Designing a minibinder against 5-formyltetrahydrofolate cyclo-ligase

The surface that the binder covers runs from a helix bearing lysine and arginine side chains across a group of loops, where more basic residues lie beside an exposed phenylalanine. It belongs to 5-formyltetrahydrofolate cyclo-ligase, a folate enzyme, here from Alphaproteobacteria. Every structure and every verdict on binding below comes from computation, with nothing measured.

Target sequence: MTVTDLKAKMRKAASRRRATTDSSVANAACEHLVVAVREATGSTVSAYWPIRTEIDPRPAMHALAGSHELCLPVVQRKDQALKFRRWMPGTALVEGAFGAAIPRDRIELVPSILIVPLLAFDRRGGRLGYGGGHYDRTLEALRSRDNVTAIGFAYDIQECRDVPREPTDQLLDLVVTESGIKRFA

Starting binder, 63 residues: MKKKLTSEQKIVILEMIEDTYDKIRDYEYELFDSGISSESRKIIKAYIKANKKIIKALQKMLQ

Folding the sequences together gives this model.
Amino acid sequence: MTVTDLKAKMRKAASRRRATTDSSVANAACEHLVVAVREATGSTVSAYWPIRTEIDPRPAMHALAGSHELCLPVVQRKDQALKFRRWMPGTALVEGAFGAAIPRDRIELVPSILIVPLLAFDRRGGRLGYGGGHYDRTLEALRSRDNVTAIGFAYDIQECRDVPREPTDQLLDLVVTESGIKRFA
Amino acid sequence: MKKKLTSEQKIVILEMIEDTYDKIRDYEYELFDSGISSESRKIIKAYIKANKKIIKALQKMLQ
Repeated sequence: MTVTDLKAKMRKAASRRRATTDSSVANAACEHLVVAVREATGSTVSAYWPIRTEIDPRPAMHALAGSHELCLPVVQRKDQALKFRRWMPGTALVEGAFGAAIPRDRIELVPSILIVPLLAFDRRGGRLGYGGGHYDRTLEALRSRDNVTAIGFAYDIQECRDVPREPTDQLLDLVVTESGIKRFA
Repeated sequence: MKKKLTSEQKIVILEMIEDTYDKIRDYEYELFDSGISSESRKIIKAYIKANKKIIKALQKMLQ
């Protein structure tokens, strides 16, 4: 079985596990997320507007808006790193690629702290995403120029033993769940 | 009164929703290709719309 085939099977199983979790625990996870972001170096944070059954970071986004500049990812092209548009409470959102809401205002930021959605994660900071490679390309580009902190945000049930890795896959620095902050370095 | 779905039926419907989202994602990636014809773009957009309707119908079954 190839790494590609294994990842495809894992994505299907991980999507089901995430969809069955109790989403009310997101508030506790957001409390931990705010702590993790405040402890990280930098003042510009990318978050995400949740799609499908992703854990909702919006309570943390609102809590951080007074102390950090926030931004949301924008998919520009297939096989490209993400761009990020500034977000503030009250920002008008429009539909972007893959059903993701993006800021209508085109003010771009470069984040130093990234809150990264995922389907599964492991104890090494491996992350299983939807397969587009956008966050891997983004982290590679940002890390070549500066230190950044990649924070996975997920439910506890999304932890798995071993995420299949390719050499180009970028690791998370930590993961935040409802149970707390899980650091990998 | 609606007939209640079994746990097994709910799992199947959740999996169908996720599979349909994955199809939409694949089609949306095809729209990024600047080399496809305007006719092909029209067809792909129609597939996306149809699959979004399927998701709405499946989500309603879970309520």

The binder has two helices, and the first makes most of the contacts. Its Glu18, Tyr21 and Asp22 gather around target Arg52, while its Arg25, Glu28, Tyr29 and Phe32 lie against target Phe98. From the second helix, binder Lys52 forms a salt bridge with target Glu95. Each trial makes substitutions in the parent, the best design up to that point.

What happens with Glu18Arg + Arg25Thr, both in the binder's first helix? Result: predicted binding is greatly reduced, and the parent stays. In the parent, Glu18 forms a salt bridge and a backbone hydrogen bond with target Arg52, and Arg25 rests on target Phe98 and Tyr130. The variant cannot be placed reliably on the target. An arginine facing Arg52 could turn attraction into repulsion, though threonine, a poor helix former, may share the blame.

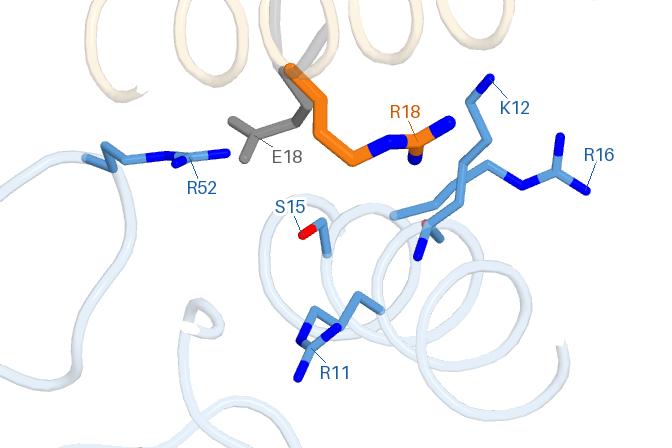
Glu18Arg overlaid on the parent's pose near target Ser15, Arg16 and Arg52, with the old side chain gray, the new one orange and target residues blue. Here and below, any dashes link polar atoms that lie close in one sampled model; the text goes by what most predictions agree on, which may be fewer bonds.

How does Leu14Ile + Phe32Met, toward opposite ends of that helix, compare? Result: the pair is predicted to improve binding and becomes the parent. Leu14 only grazes target Ala19, and Ile14 grazes Thr20 as well. Met32 keeps the phenylalanine's contacts with target Val75, Arg77 and Phe98 but leaves Lys78. Flexible methionine may fit these loops more easily than a rigid ring, but the contacts show no clear cause.

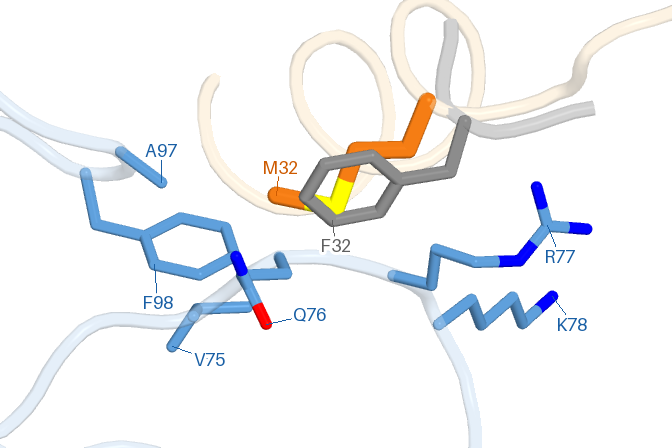
Phe32Met beside target Val75, Arg77, Lys78 and Phe98.

What about Glu15Gln + Glu18Ala + Met32Arg + Lys52Leu, spread over both helices? Result: this variant scores far below the parent and is dropped. No dependable pose emerges. The substitutions remove the charges that pair binder Glu15 with target Arg16, Glu18 with target Arg52, and binder Lys52 with target Glu95. They also put a positive charge where Met32 meets target Arg77. Any of these could be costly.

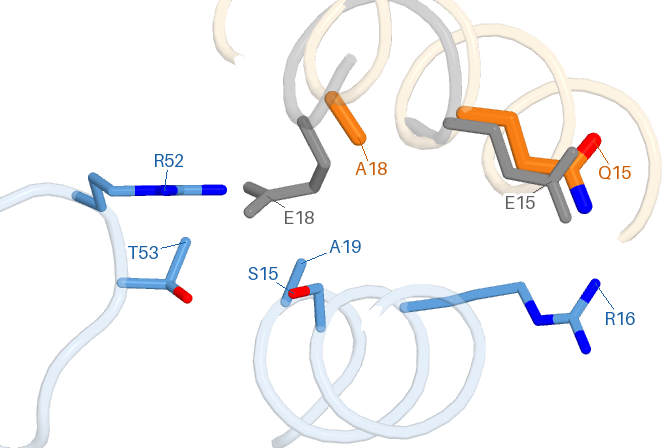
Glu18Ala and Glu15Gln overlaid on the parent's pose near target Ser15, Arg16 and Arg52.

What follows from changing two neighbors, Glu28Asp + Tyr29Pro? Result: a much weaker binder is expected, so neither is kept. Both original residues touch target Phe98, and Tyr29 also lies against Lys78 and hydrogen-bonds to His134. The variant's position on the target is uncertain. Proline is the natural suspect, since it removes the ring and lacks the backbone NH that a helix needs.

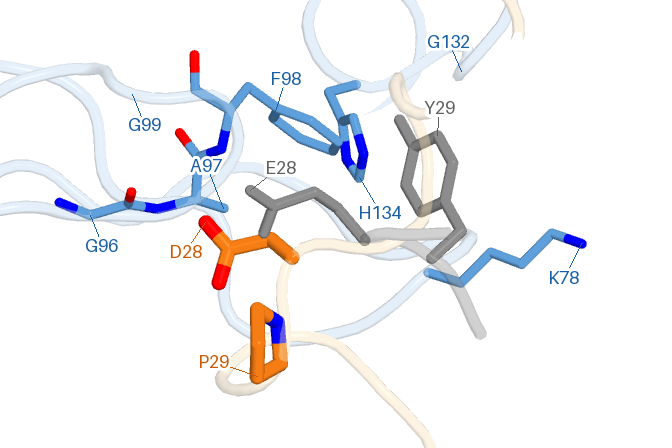
Tyr29Pro and Glu28Asp overlaid on the parent's pose near target Lys78, Phe98 and His134.

How do two large rings fare, in Ile11Trp + Tyr29Trp? Result: they are computed to be unfavorable, and the parent stands. Ile11 brushes target Arg16, whereas Trp11 settles on Thr20. Trp29 keeps the tyrosine's packing and adds target Gly132, but loses the hydrogen bond to His134. Elsewhere, binder Asp19 and Asp22 gain salt bridges to target Arg16, while Glu18 loses its backbone hydrogen bond to Arg52. The new contacts apparently do not repay the lost ones.

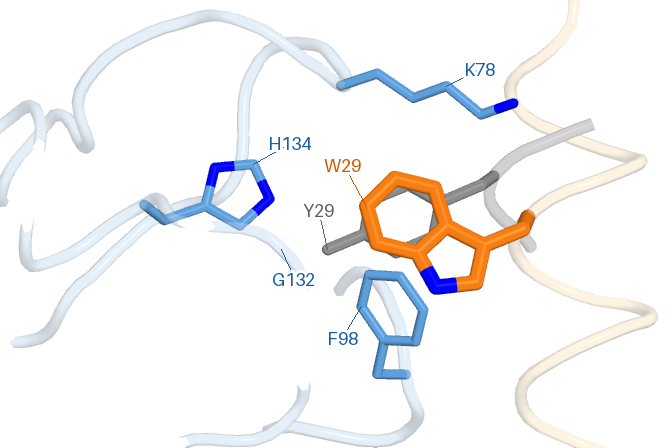
Tyr29Trp among target Lys78, Phe98, Gly132 and His134.

Where does Glu18Pro + Glu28Lys leave the design? Result: it scores far below the parent and is set aside. The variant has no trustworthy pose. Pro18 removes an acid paired with target Arg52 and probably distorts the helix, while Lys28 reverses the charge of a residue lying on target Phe98. Their effects cannot be separated.

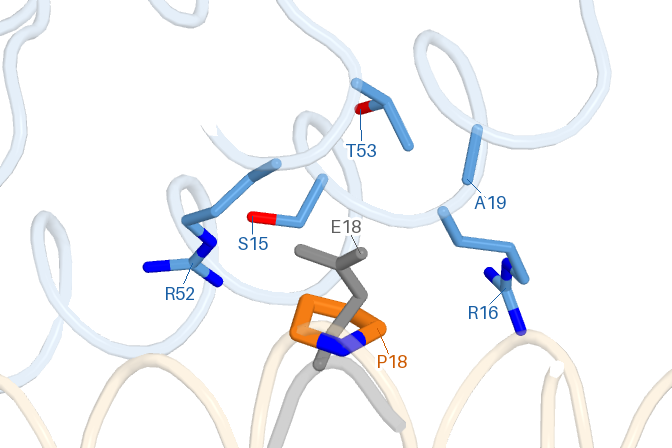
Glu18Pro overlaid on the parent's pose near target Ser15, Arg16 and Arg52.

What do two shorter side chains do, in Glu15Asp + Arg25Gln? Result: predicted binding is improved, and both pass into the new parent. Asp15 keeps the salt bridge to target Arg16 with less packing against it. Gln25 no longer packs against target Tyr130, yet still hydrogen-bonds to its backbone and touches Phe98. Removing a positive charge near target Arg52 may help, although the gain belongs to the pair.

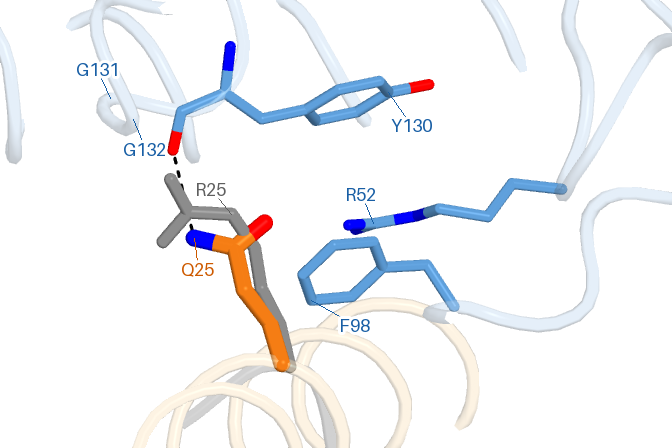
Arg25Gln with target Arg52, Phe98 and Tyr130.

And trimming further, with Ile11Val + Gln25Ala? Result: predicted binding is essentially unchanged, and the parent is retained. Val11 touches target Arg16 as isoleucine does. Ala25 still meets target Phe98 but gives up the hydrogen bond to Tyr130, while binder Ile14 gains contact with target Ala19. That hydrogen bond therefore seems dispensable.

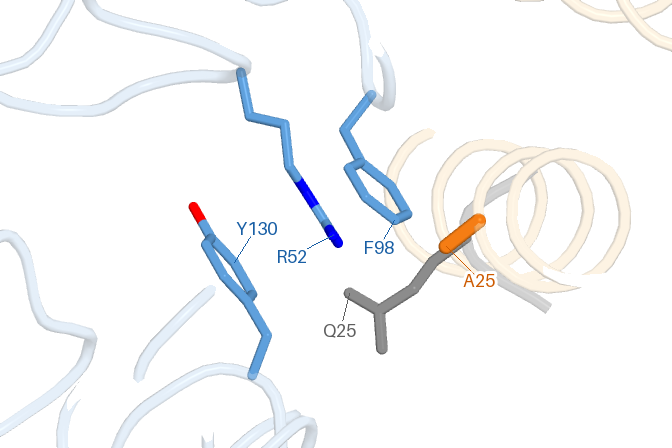
Gln25Ala with target Arg52, Phe98 and Tyr130.

What is the effect of Glu18Phe + Tyr21Phe + Gln25Asn + Ser34Asn, in the first helix and the loop after it? Result: the set is predicted to impair binding and is not carried forward. Phe18 lies against target Arg11, Lys12 and Ser15, having lost the glutamate's bonds to Arg52, and binder Asp22 loses its salt bridge there too. Phe21 still touches Arg52, Asn25 hydrogen-bonds to it in place of Tyr130, and Asn34 skims target Arg77. Leaving Arg52 without its acidic partners is a plausible cause.

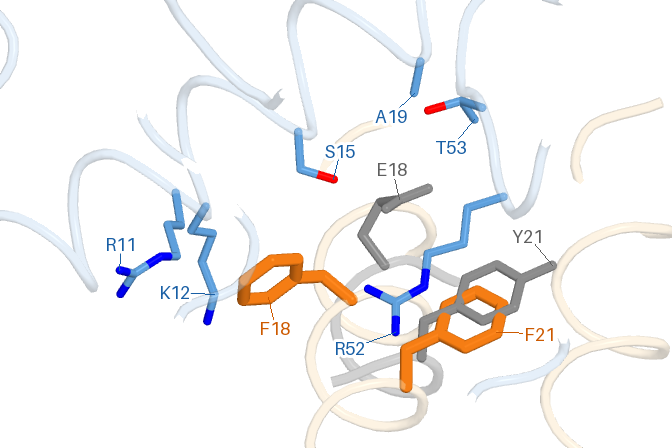
Glu18Phe and Tyr21Phe near target Arg11, Lys12, Ser15 and Arg52.

What does Glu28Asp do on its own? Result: it is expected to give a stronger binder, and it joins the parent. Like the glutamate, Asp28 contacts target Ala97 and Phe98 and hydrogen-bonds to the Phe98 backbone. Elsewhere, Gln25 switches its hydrogen bond from target Tyr130 to Arg52, Ile14 reaches target Ala19, Glu18 loses its backbone hydrogen bond, and Met32 leaves Phe98. A shorter acid may make the same bond at less cost in flexibility. The result also points to proline as the problem in Glu28Asp + Tyr29Pro.

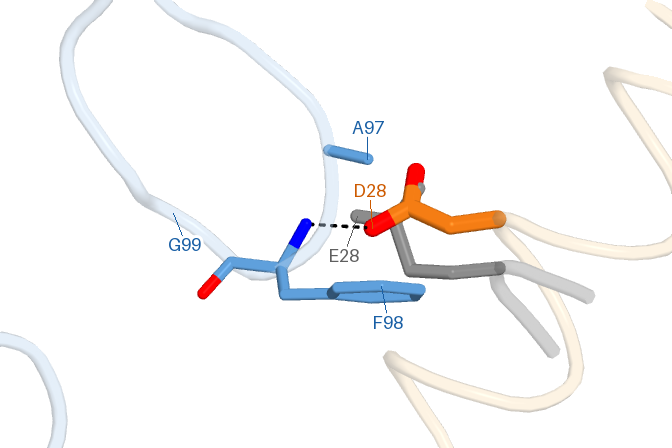
Glu28Asp against target Ala97, Phe98 and Gly99.

How does an exchange of aromatic rings, Tyr21Trp + Tyr29His, turn out? Result: it is computed to be strongly unfavorable, and the parent is kept. Trp21 lies on target Arg52, as the tyrosine does. His29 holds on to target Phe98 but loses Lys78 and His134, including the hydrogen bond, and binder Ile11 and Ile14 come away from target Arg16. The smaller ring at position 29 may simply lack the reach.

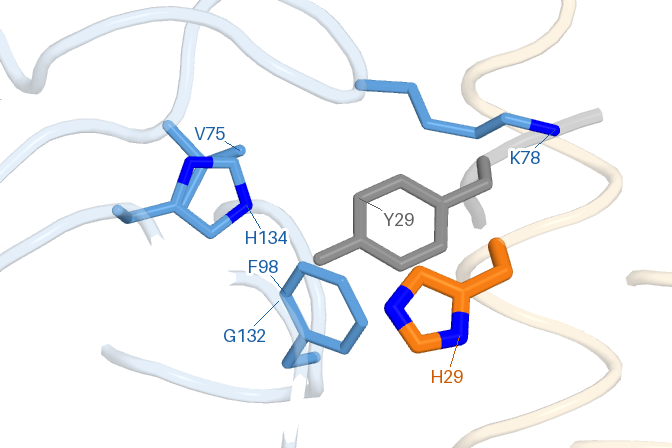
Tyr29His among target Lys78, Phe98 and His134.

What difference does one added methylene make, in Asp22Glu? Result: the variant scores below the parent and is discarded. Asp22 forms a salt bridge with target Arg52, whereas Glu22 makes only glancing contact, and the hydrogen bond from binder Gln25 to that arginine disappears too. With the charge unchanged, the length of the side chain appears to be what counts.

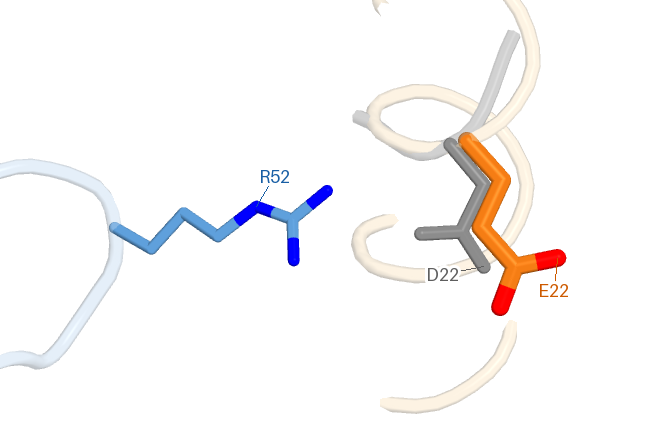
Asp22Glu beside target Arg52.

What of Ser34Asp + Glu39Lys, in the binder's loop and second helix? Result: predicted binding stays about level, and neither is adopted. Ser34 hardly meets target Arg77, while Asp34 forms a salt bridge with it. Position 39 has no lasting contact either way. An exposed salt bridge at the rim may gain little over the bonds that both partners already make with water.

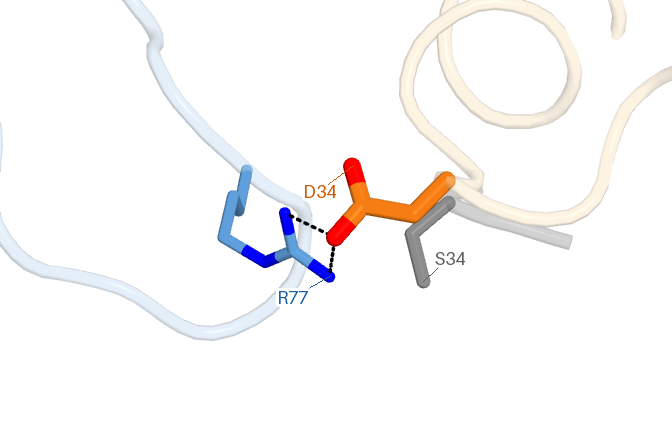
Ser34Asp beside target Arg77.

How does Ile11Leu + Val12Asp + Tyr21Trp + Ser40Arg, across both helices, perform? Result: it scores above the parent and replaces it. Leu11 keeps the contact with target Arg16, and positions 12 and 40 stay clear of the target. Trp21 extends the tyrosine's contact with target Arg52 to Phe98 and Gly99. Binder Asp15 also takes over from Asp19 in pairing with target Lys12. The broader ring is a likely contributor, though not isolated here, and its presence in this design casts more suspicion on His29 in Tyr21Trp + Tyr29His.

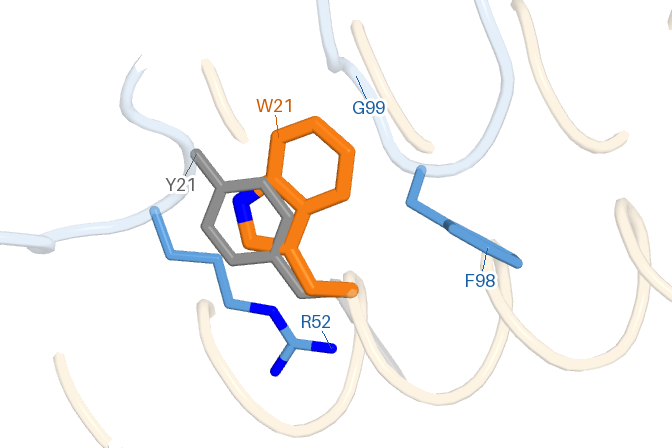
Tyr21Trp against target Arg52, Phe98 and Gly99.

What happens when a ring replaces an acid, in Asp15Trp? Result: predicted binding falls sharply, so Asp15 stays. The aspartate forms salt bridges with target Lys12 and Arg16, while the tryptophan merely leans on Arg16. Binder Leu11 and Ile14 lose Arg16, and Trp21 loses target Phe98, although Glu18 gains hydrogen bonds to Ser15 and Arg52. Both the missing charge and a shift caused by the bulk could contribute.

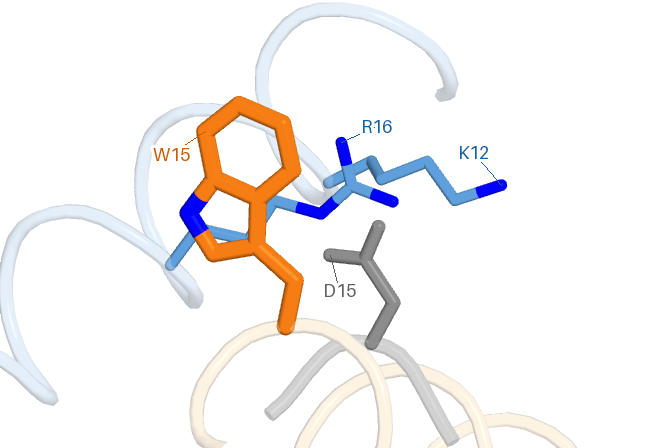
Asp15Trp with target Lys12 and Arg16.

What does Lys53Ala, in the second helix, change? Result: predicted binding is much the same, and the parent continues. Neither side chain has steady contact with the target, and alanine suits a helix, so there is probably little to gain or lose.

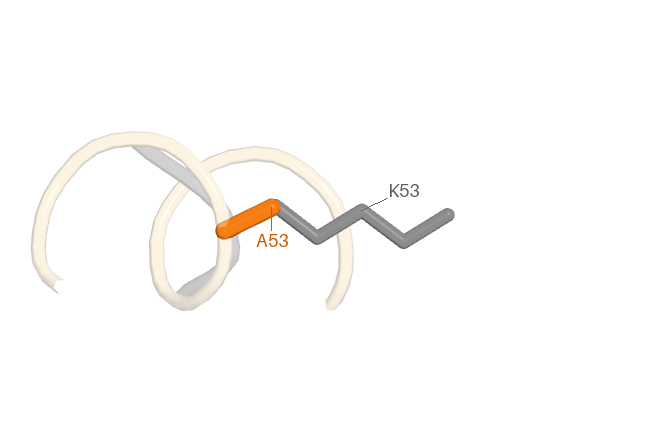
Lys53Ala, with no target residue close enough to be drawn.

What happens when an acid replaces a ring, in Trp21Glu? Result: the substitution is predicted to impair binding and is not kept. Glu21 touches target Arg52 without forming a salt bridge, and it reaches neither Phe98 nor Gly99. Target Lys12 also trades binder Asp15 for Asp19. Even beside an arginine, this position seems better served by a broad ring than by a negative charge.

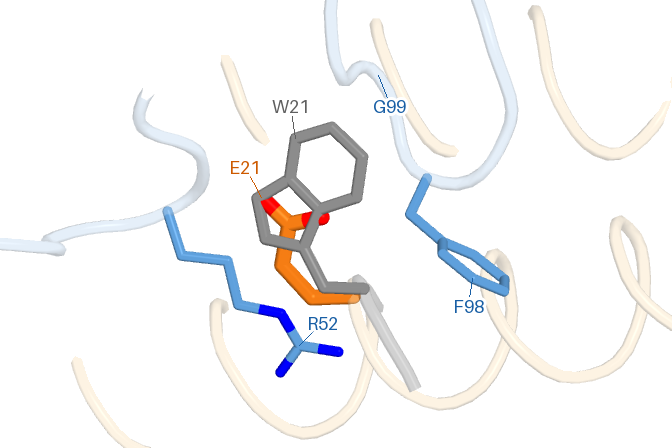
Trp21Glu near target Arg52, Phe98 and Gly99.

The best design overall carries Ile11Leu + Val12Asp + Leu14Ile + Glu15Asp + Tyr21Trp + Arg25Gln + Glu28Asp + Phe32Met + Ser40Arg. It is expected to be a much stronger binder than the starting design, and its interface is modelled with confidence.

Final binder: MKKKLTSEQKLDIIDMIEDTWDKIQDYDYELMDSGISSERRKIIKAYIKANKKIIKALQKMLQ

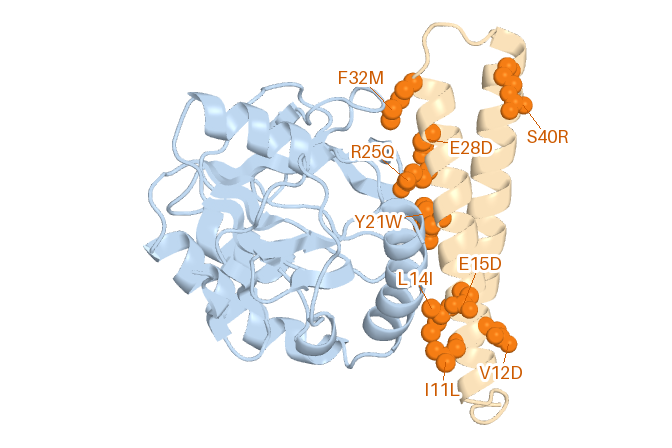
The whole final complex, with the target pale blue, the binder pale orange and the side chains that differ from the start as orange spheres.

What, then, does this target want? The predictions favor a helix that presents acids to its basic residues: binder Asp15 to target Lys12 and Arg16, and Glu18 and Asp22 to target Arg52. Aspartate is preferred to glutamate at positions 22 and 28, the latter bonding to the backbone of target Phe98. Around Phe98 they favor tryptophan at 21, a modest neutral side chain at 25, methionine at 32, and tyrosine at 29, which also hydrogen-bonds to target His134. Aliphatic residues at 11 and 14 rest on target Arg16, and binder Lys52 keeps its pairing with target Glu95. The support for positions 11, 14, 18, 25, 29, 32 and 52 comes only from combined substitutions.

The predictions argue against proline within the contact helix, giving up the acid at 15 or 18, lengthening Asp22, and replacing Tyr29 or Trp21. They show little reward for an extra salt bridge at the rim or for changing a residue such as Lys53 that stays off the target.